# Side-chain edits in a minibinder against ribosomal protein uL24

The starting design is a 65-residue helical minibinder modelled against bacterial large ribosomal subunit protein uL24. All structures here are computed, and each effect comes from comparing predicted interfaces, not from measurement.

Target sequence: MAEQTKYQVKCKLVKGDEVVVLTGKSKGETGKIDRVSRKSGKVYVGGVNLAKRHTRPGTTSEEGGILDKAMPLDISNVALVDPKTKKPTRVGYKLQDGKKVRFAKASGTVLS

Starting binder sequence: MSLEEKLQILRNIIVDIKTLIKMFEFFYSSKENGIKELKEIVKDLKEKFKEADDVLDEIYKKLSQ

Co-folded model of the target and the binder:
């Protein structure tokens, strides 16, 4: 079984990063990344972009109501929250002690 | 580098540009007085457009062979 997924969206964000939603109905909400899907270019952010899901249809819906389901966000719709400024920032890379590390560009804070 | 790899680089640059525009709008709409931050975002956008232009040149050159 050979899987050839050579061309995926490059994403500098990783699980656990604090991010803010830049646009849409969840604009301004923050949360930690639960999952990044490079294949689809989406991220899932804890507690953000919840959709109320009715299992409709007057069918077997005795479950008792509305289920909140985290819906994915485009990676372009979120930005890292700088740990010092608490505002959206970009992720950069630099060498620290001979190792490549991520940093928040606004404050220069190393991220990892 | 293959044509597909160049196209993927371009797609990634486009994602960065989209993010930068949304960040600009976020700072602008949030009523924070961030002229310096807004100018830095514009500078970053200019850099990304330069990168995209370079990739397009490479694609055009490859197609001309």
């Amino acid at each position: 079984m050979a899987e050839q997924t050579k061309y995926q969206v490059k994403c500098k964000l990783v699980k656990g990063d604090e991010v803010v939603v830049l646009t849409g109905k969840s604009k301004g909400e923050t949360g930690k990344i639960d999952r990044v899907s490079r294949k689809s270019g989406k991220v899932y952010v804890g507690g953000v972009n919840l959709a109320k899901r009715h299992t409709r249809p007057g069918t077997t819906s005795e479950e008792g109501g509305i289920l909140d389901k985290a819906m994915p966000l485009d990676i372009s719709n979120v930005a890292l929250v700088d740990p010092k400024t608490k505002k959206p920032t970009r992720v950069g890379y630099k060498l620290q002690d001979g190792k490549k590390v991520r940093f928040a560009k606004a404050s220069g804070t190393v991220l990892s | 580098m293959s044509l597909e790899e160049k196209l993927q680089i371009l797609r990634n640059i486009i994602v960065d540009i989209k993010t930068l525009i949304k960040m600009f709008e976020f700072f602008y709409s949030s009523k924070e007085n961030g002229i310096k931050e807004l100018k830095e975002i514009v500078k970053d956008l200019k850099e990304k457009f330069k990168e995209a232009d370079d990739v397009l040149d490479e694609i055009y050159k490859k197609l001309s062979q």

The binder's first helix lies across the target, its early turns meeting the loop around target Tyr7 and its later turns reaching target Leu22, Ser76 and Pro88. From the second helix, binder Asp44 forms a salt bridge with target Arg90. Each trial edits the parent sequence, meaning the best design so far, and is compared with it.

## Trial 1: Phe26Gln

Binder Phe26, in the first helix, rests against target Val20, Leu22, Lys27, Gly28 and Pro88. With Phe26Gln, the binder is predicted to be far looser than the parent sequence, which is retained. No reliable bound arrangement emerges. A flexible polar amide probably cannot replace a ring on this largely nonpolar patch.

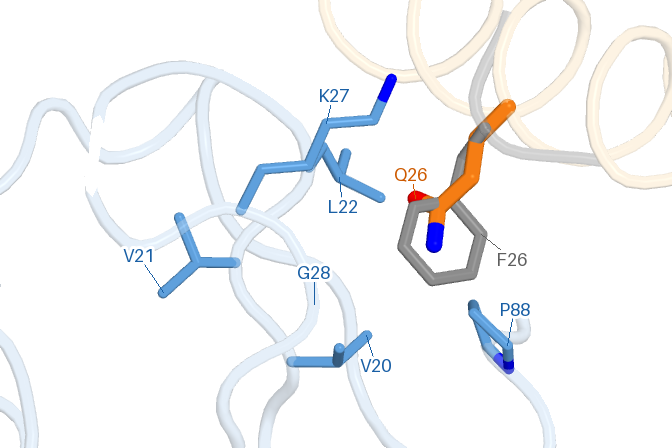
Phe26Gln beside target Val20, Leu22, Lys27 and Pro88, with the old side chain gray, the new one orange and target residues blue. Dashes in these pictures mark polar contacts in a single prediction; the text counts only contacts that most of the models share.

## Trial 2: Gln8Asn

Early in the first helix, binder Gln8 touches target Tyr7 and hydrogen-bonds to the backbone of target Gln8. Gln8Asn raises predicted affinity and enters the parent sequence. Asn8 gives up the backbone bond but stays on Tyr7, which now also contacts binder Arg11 and Asn12, the latter with a hydrogen bond. The shorter amide may let these neighbours close around the ring.

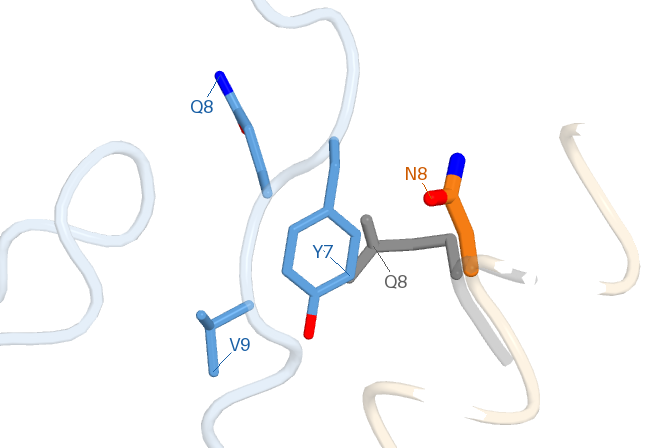
Gln8Asn near target Tyr7, Gln8 and Val9.

## Trial 3: Phe26Tyr

Phe26Tyr adds a hydroxyl to the binder ring that covers the patch around target Leu22. The edit seems neutral for predicted binding and is not adopted. Tyr26 keeps the contacts of phenylalanine except target Gly28, suggesting that the ring does the work and the hydroxyl adds little.

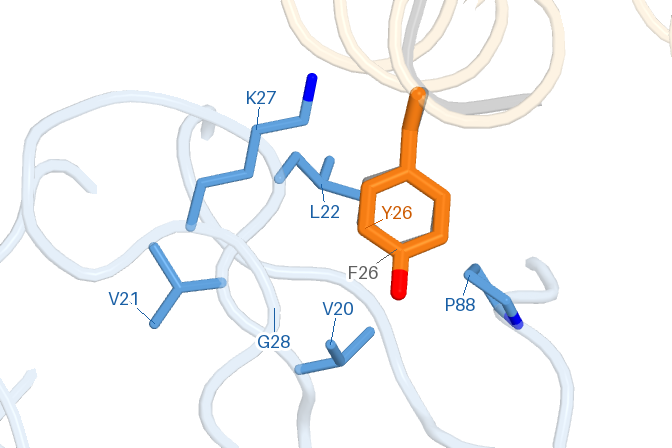
Phe26Tyr among target Val20, Leu22, Lys27, Gly28 and Pro88.

## Trial 4: Lys48Asp

Binder Lys48, in the second helix, holds a positive charge close to target Arg90. Lys48Asp gives a tighter predicted binder and is carried forward. Asp48 has no persistent target contact, but binder Asp16 gains a salt bridge with Arg90 and binder Val15 settles against target Val9. Relief of charge repulsion is the likely cause.

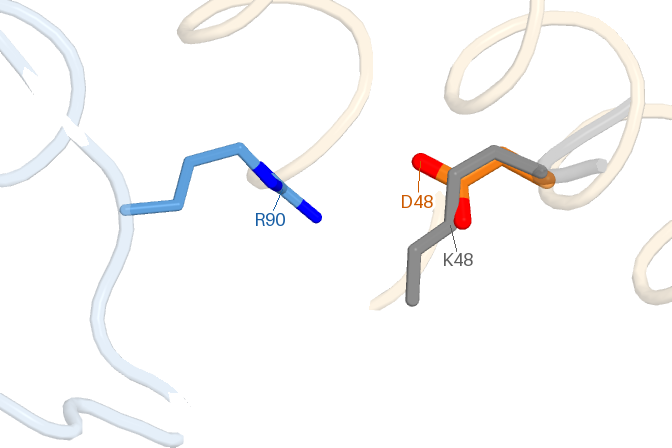
Lys48Asp near target Arg90.

## Trial 5: Val15Thr

Binder Val15, midway along the first helix, contacts target Val9. Val15Thr lowers predicted affinity and is discarded. Thr15 only grazes target Ser76, and binder Asn12 stops packing against target Tyr7. Threonine has much the same shape as valine, so its polarity may be what unsettles this stretch.

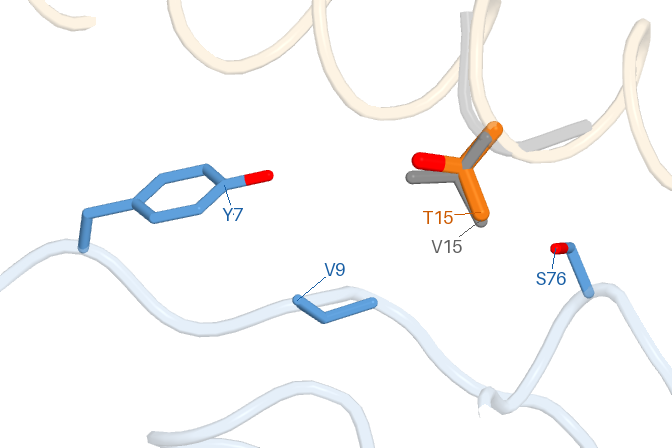
Val15Thr with target Tyr7, Val9 and Ser76.

## Trial 6: Lys22Pro

Binder Lys22 lies along target Leu22 and Thr23 and hydrogen-bonds to target Ser76 and Asn77. Lys22Pro seems to hurt predicted binding severely, so the parent sequence stands. Pro22 still touches Leu22 and Thr23, but the hydrogen bonds disappear, as do the contacts of binder Met23 with target Ala79 and binder Phe26 with target Gly28. Proline has no donor for those bonds and probably distorts the first helix too.

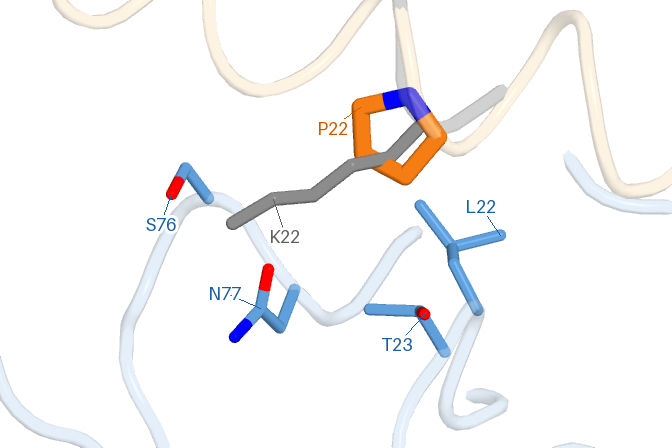
Lys22Pro facing target Leu22, Thr23, Ser76 and Asn77.

## Trial 7: Asn12Trp

Binder Asn12 sits against target Tyr7 and Lys10, hydrogen-bonding to the former and to the backbone of the latter. Asn12Trp yields a looser predicted binder and is dropped. The binder shifts, with Trp12 reaching target Val9, Lys10, Cys11, Arg38 and Ile75. Salt bridges form elsewhere, but binder Asn8 and Arg11 leave Tyr7, and binder Val15 leaves Val9. The bulky indole appears to gain its contacts at the cost of a better fit.

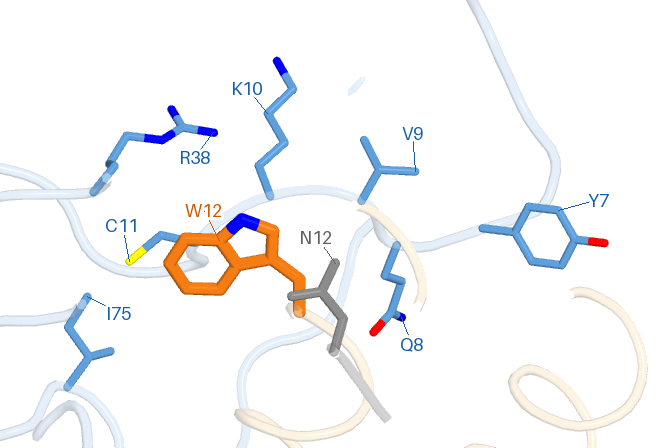
Asn12Trp with target Tyr7, Val9, Lys10, Cys11, Arg38 and Ile75.

## Trial 8: Leu7Ile/Phe26Tyr/Ser29Gln

In the first helix, binder Leu7 has no lasting target contact, Phe26 covers the patch around target Leu22, and Ser29 now only brushes target Lys27. Leu7Ile/Phe26Tyr/Ser29Gln leaves predicted affinity about unchanged and is not kept. Ile7 stays clear of the target, Tyr26 again misses target Gly28, and Gln29 hydrogen-bonds to Lys27. That bond may be too exposed to solvent to add much.

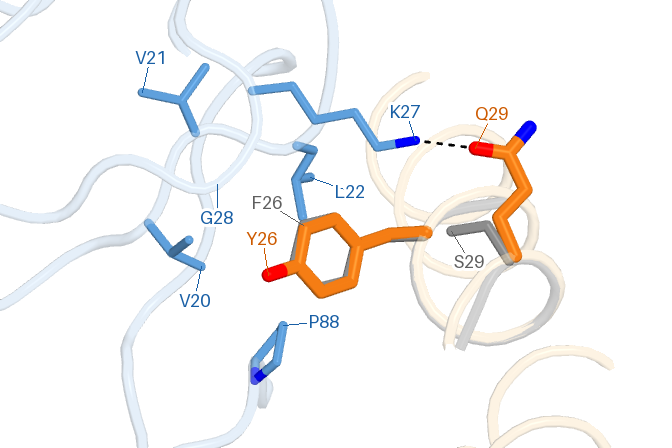
Phe26Tyr and Ser29Gln near target Val20, Leu22, Lys27 and Pro88.

## Trial 9: Asn8Glu

Binder Asn8 rests on target Tyr7. Asn8Glu appears to weaken predicted binding, and asparagine stays. Glu8 finds no stable partner, and binder Arg11 and Asn12 also lose Tyr7. New contacts, including binder Ile9 with Tyr7 and a salt bridge from binder Asp48 to target Lys10, do not compensate. Taken with the original glutamine, this suggests that a short, neutral side chain fits best here.

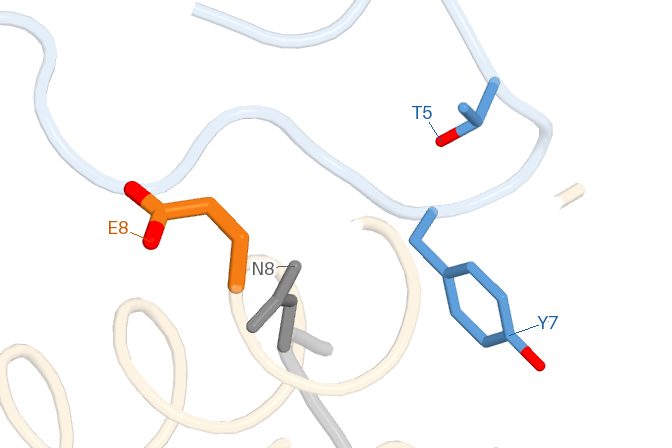
Asn8Glu near target Thr5 and Tyr7.

## Trial 10: Leu7Ile/Gly34Asn/Leu38Met

Binder Leu7 in the first helix, Gly34 in the connecting loop and Leu38 in the second helix all lack steady target contacts. Leu7Ile/Gly34Asn/Leu38Met produces a tighter predicted binder, and all three edits join the parent sequence. Asn34 hydrogen-bonds to target Lys87, while Ile7 and Met38 remain off the target. The new bond is a plausible contributor, but no edit is tested alone. Binder Val15 loses target Val9, so that contact appears dispensable.

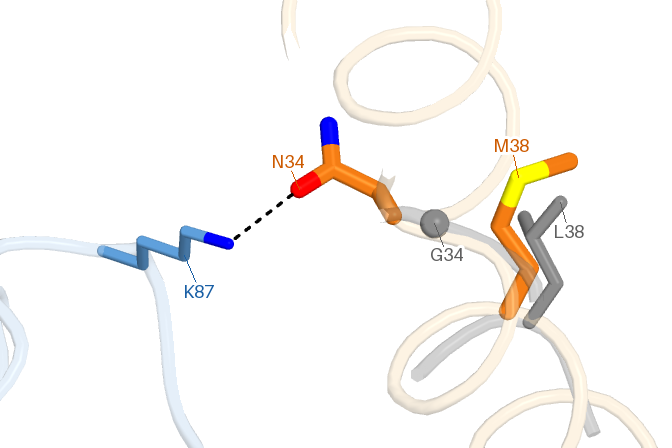
Gly34Asn and Leu38Met, with target Lys87.

## Trial 11: Arg11Lys/Asn12Lys/Lys22Arg

Binder Arg11 and Asn12 contact target Tyr7, Asn12 also bonds to the target Lys10 backbone, and binder Lys22 bonds to target Ser76 and Asn77. Arg11Lys/Asn12Lys/Lys22Arg reduces predicted affinity and is set aside. Arg22 preserves the contacts of lysine, but Lys11 disengages, Lys12 barely reaches Lys10, and binder Asn8 loses Tyr7. Binder Asp16 and Asp48 pick up Lys10, and Glu51 picks up Tyr7. Disruption of the original Tyr7 cluster probably explains the loss, though no single edit can be blamed.

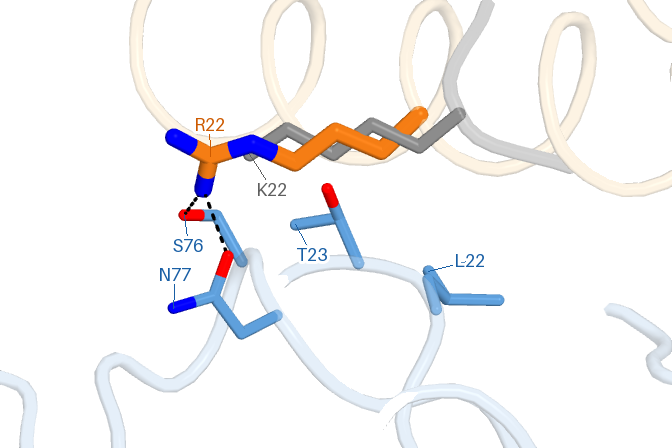
Lys22Arg facing target Leu22, Thr23, Ser76 and Asn77.

## Trial 12: Glu4Asp/Arg11Ile/Phe26Tyr

Binder Glu4 skims target Lys6, Arg11 leans on target Tyr7, and Phe26 occupies the patch around target Leu22. Glu4Asp/Arg11Ile/Phe26Tyr looks neutral for predicted binding, leaving the parent sequence in place. Asp4 forms a salt bridge with Lys6 and a hydrogen bond with Tyr7, binder Ile7 and Ile11 touch Tyr7, and Tyr26 sits as in earlier trials. Binder Asn12 leaves Tyr7 and, along with Asn8, bonds to the target Gln8 backbone. Gains and losses may simply cancel.

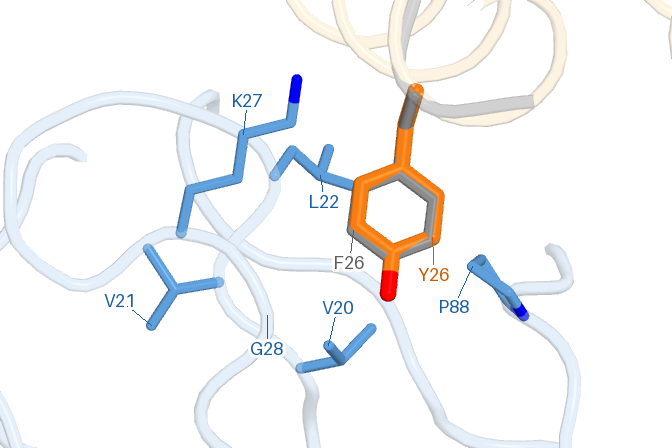
Phe26Tyr against target Val20, Leu22, Lys27 and Pro88.

## Trial 13: Asn12Gln/Phe26Leu/Glu37Leu

Binder Asn12 bonds to target Tyr7 and Lys10, Phe26 covers the patch around target Leu22, and Glu37 in the second helix forms a salt bridge with target Lys87. With Asn12Gln/Phe26Leu/Glu37Leu, the predicted binder is much looser and is rejected. The complex cannot be modelled with confidence. Losing the ring is a likely factor, given Phe26Gln, but the longer amide and the missing charge could also contribute.

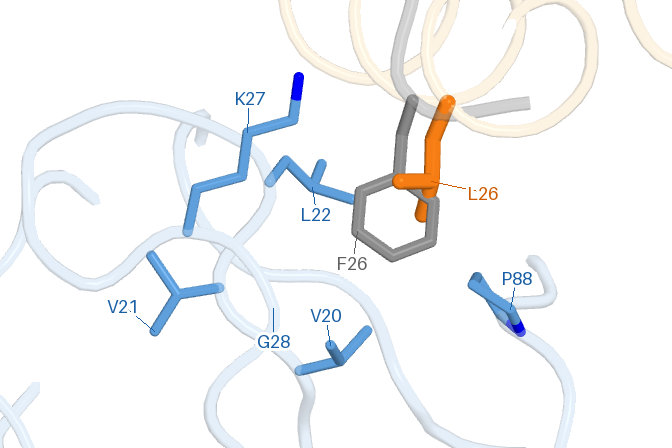
Phe26Leu near target Val20, Leu22, Lys27 and Pro88.

## Trial 14: Phe26Thr

Phe26Thr places a small, branched side chain where the binder's ring spans target Val20, Leu22, Lys27, Gly28 and Pro88. It sharply lowers predicted affinity, and phenylalanine stays. Thr26 makes only glancing contact with Leu22 and Pro88, and binder Ser29 loses the hydrogen bond it makes to Lys27 in the current parent sequence. Threonine is probably too small and polar to cover the patch.

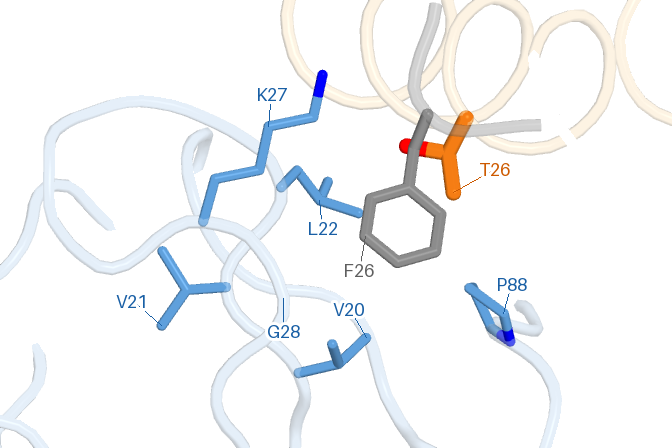
Phe26Thr with target Val20, Leu22, Lys27 and Pro88.

## Trial 15: Arg11Phe

Binder Arg11 lies against target Tyr7. Arg11Phe seems to hurt predicted binding and is not carried forward. Phe11 still touches Tyr7, but binder Asn12 trades that residue for the target Gln8 backbone. Asn12 makes the same switch in the design carrying Arg11Ile, where the added Asp4 contacts may offset it.

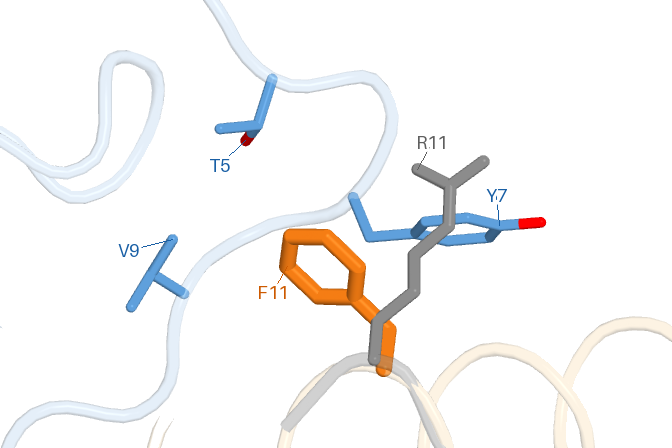
Arg11Phe near target Thr5, Tyr7 and Val9.

## Trial 16: Glu4Arg/Thr19Val/Met23Asn

Along the first helix, binder Glu4 grazes target Lys6, Thr19 touches target Ser76, and Met23 nestles among target Leu22, Ala79, Pro88, Thr89 and Arg90. Glu4Arg/Thr19Val/Met23Asn gives a far looser predicted binder and is discarded. No dependable placement on the target is found. Replacing the well-packed methionine with a short amide is the likeliest cause, although Arg4 may repel Lys6 and Val19 removes a hydroxyl beside Ser76.

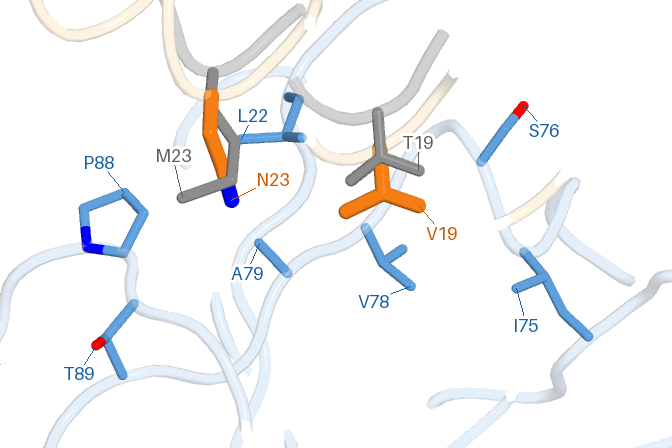
Met23Asn and Thr19Val near target Leu22, Ser76, Ala79, Pro88 and Thr89.

## The resulting design

The best design, from trial 10, carries Leu7Ile/Gln8Asn/Gly34Asn/Leu38Met/Lys48Asp. Its interface is modelled confidently, and it is predicted to bind far better than the starting design.

Final binder sequence: MSLEEKINILRNIIVDIKTLIKMFEFFYSSKENNIKEMKEIVKDLKEDFKEADDVLDEIYKKLSQ

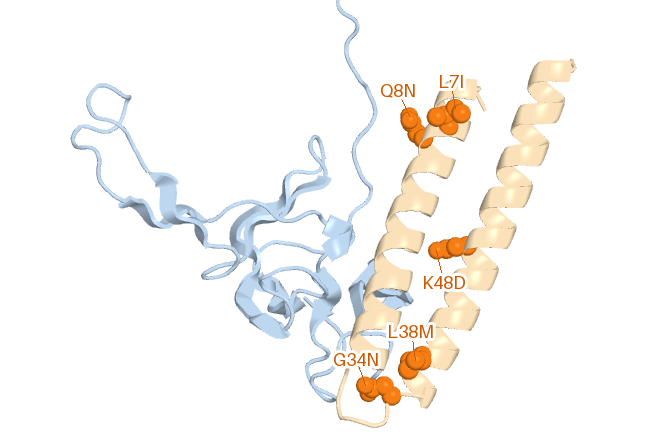
The final complex, with the target pale blue, the binder pale orange and side chains that differ from the start as orange spheres.

## What the target wants from a binder

The predictions favor an aromatic ring at binder position 26, either phenylalanine or tyrosine, over target Val20, Leu22 and Pro88. Binder Met23 and Phe27 extend this nonpolar contact, though neither is edited alone. Position 22 suits a long hydrogen-bond donor that reaches target Ser76 and Asn77. Around target Tyr7, the favored set is binder Asn8, Arg11 and Asn12, with short amides at positions 8 and 12.

The target's basic residues appear to suit acidic or polar partners. Binder Asp16 and Asp44 pair with target Arg90, while binder Glu32, Asn34 and Glu37 surround target Lys87.

The predictions argue against a positive charge at binder position 48, non-aromatic polar residues at 26, proline at 22, threonine at 15, tryptophan at 12, phenylalanine at 11 and glutamate at 8. New contacts offer little when they displace a cluster that already fits.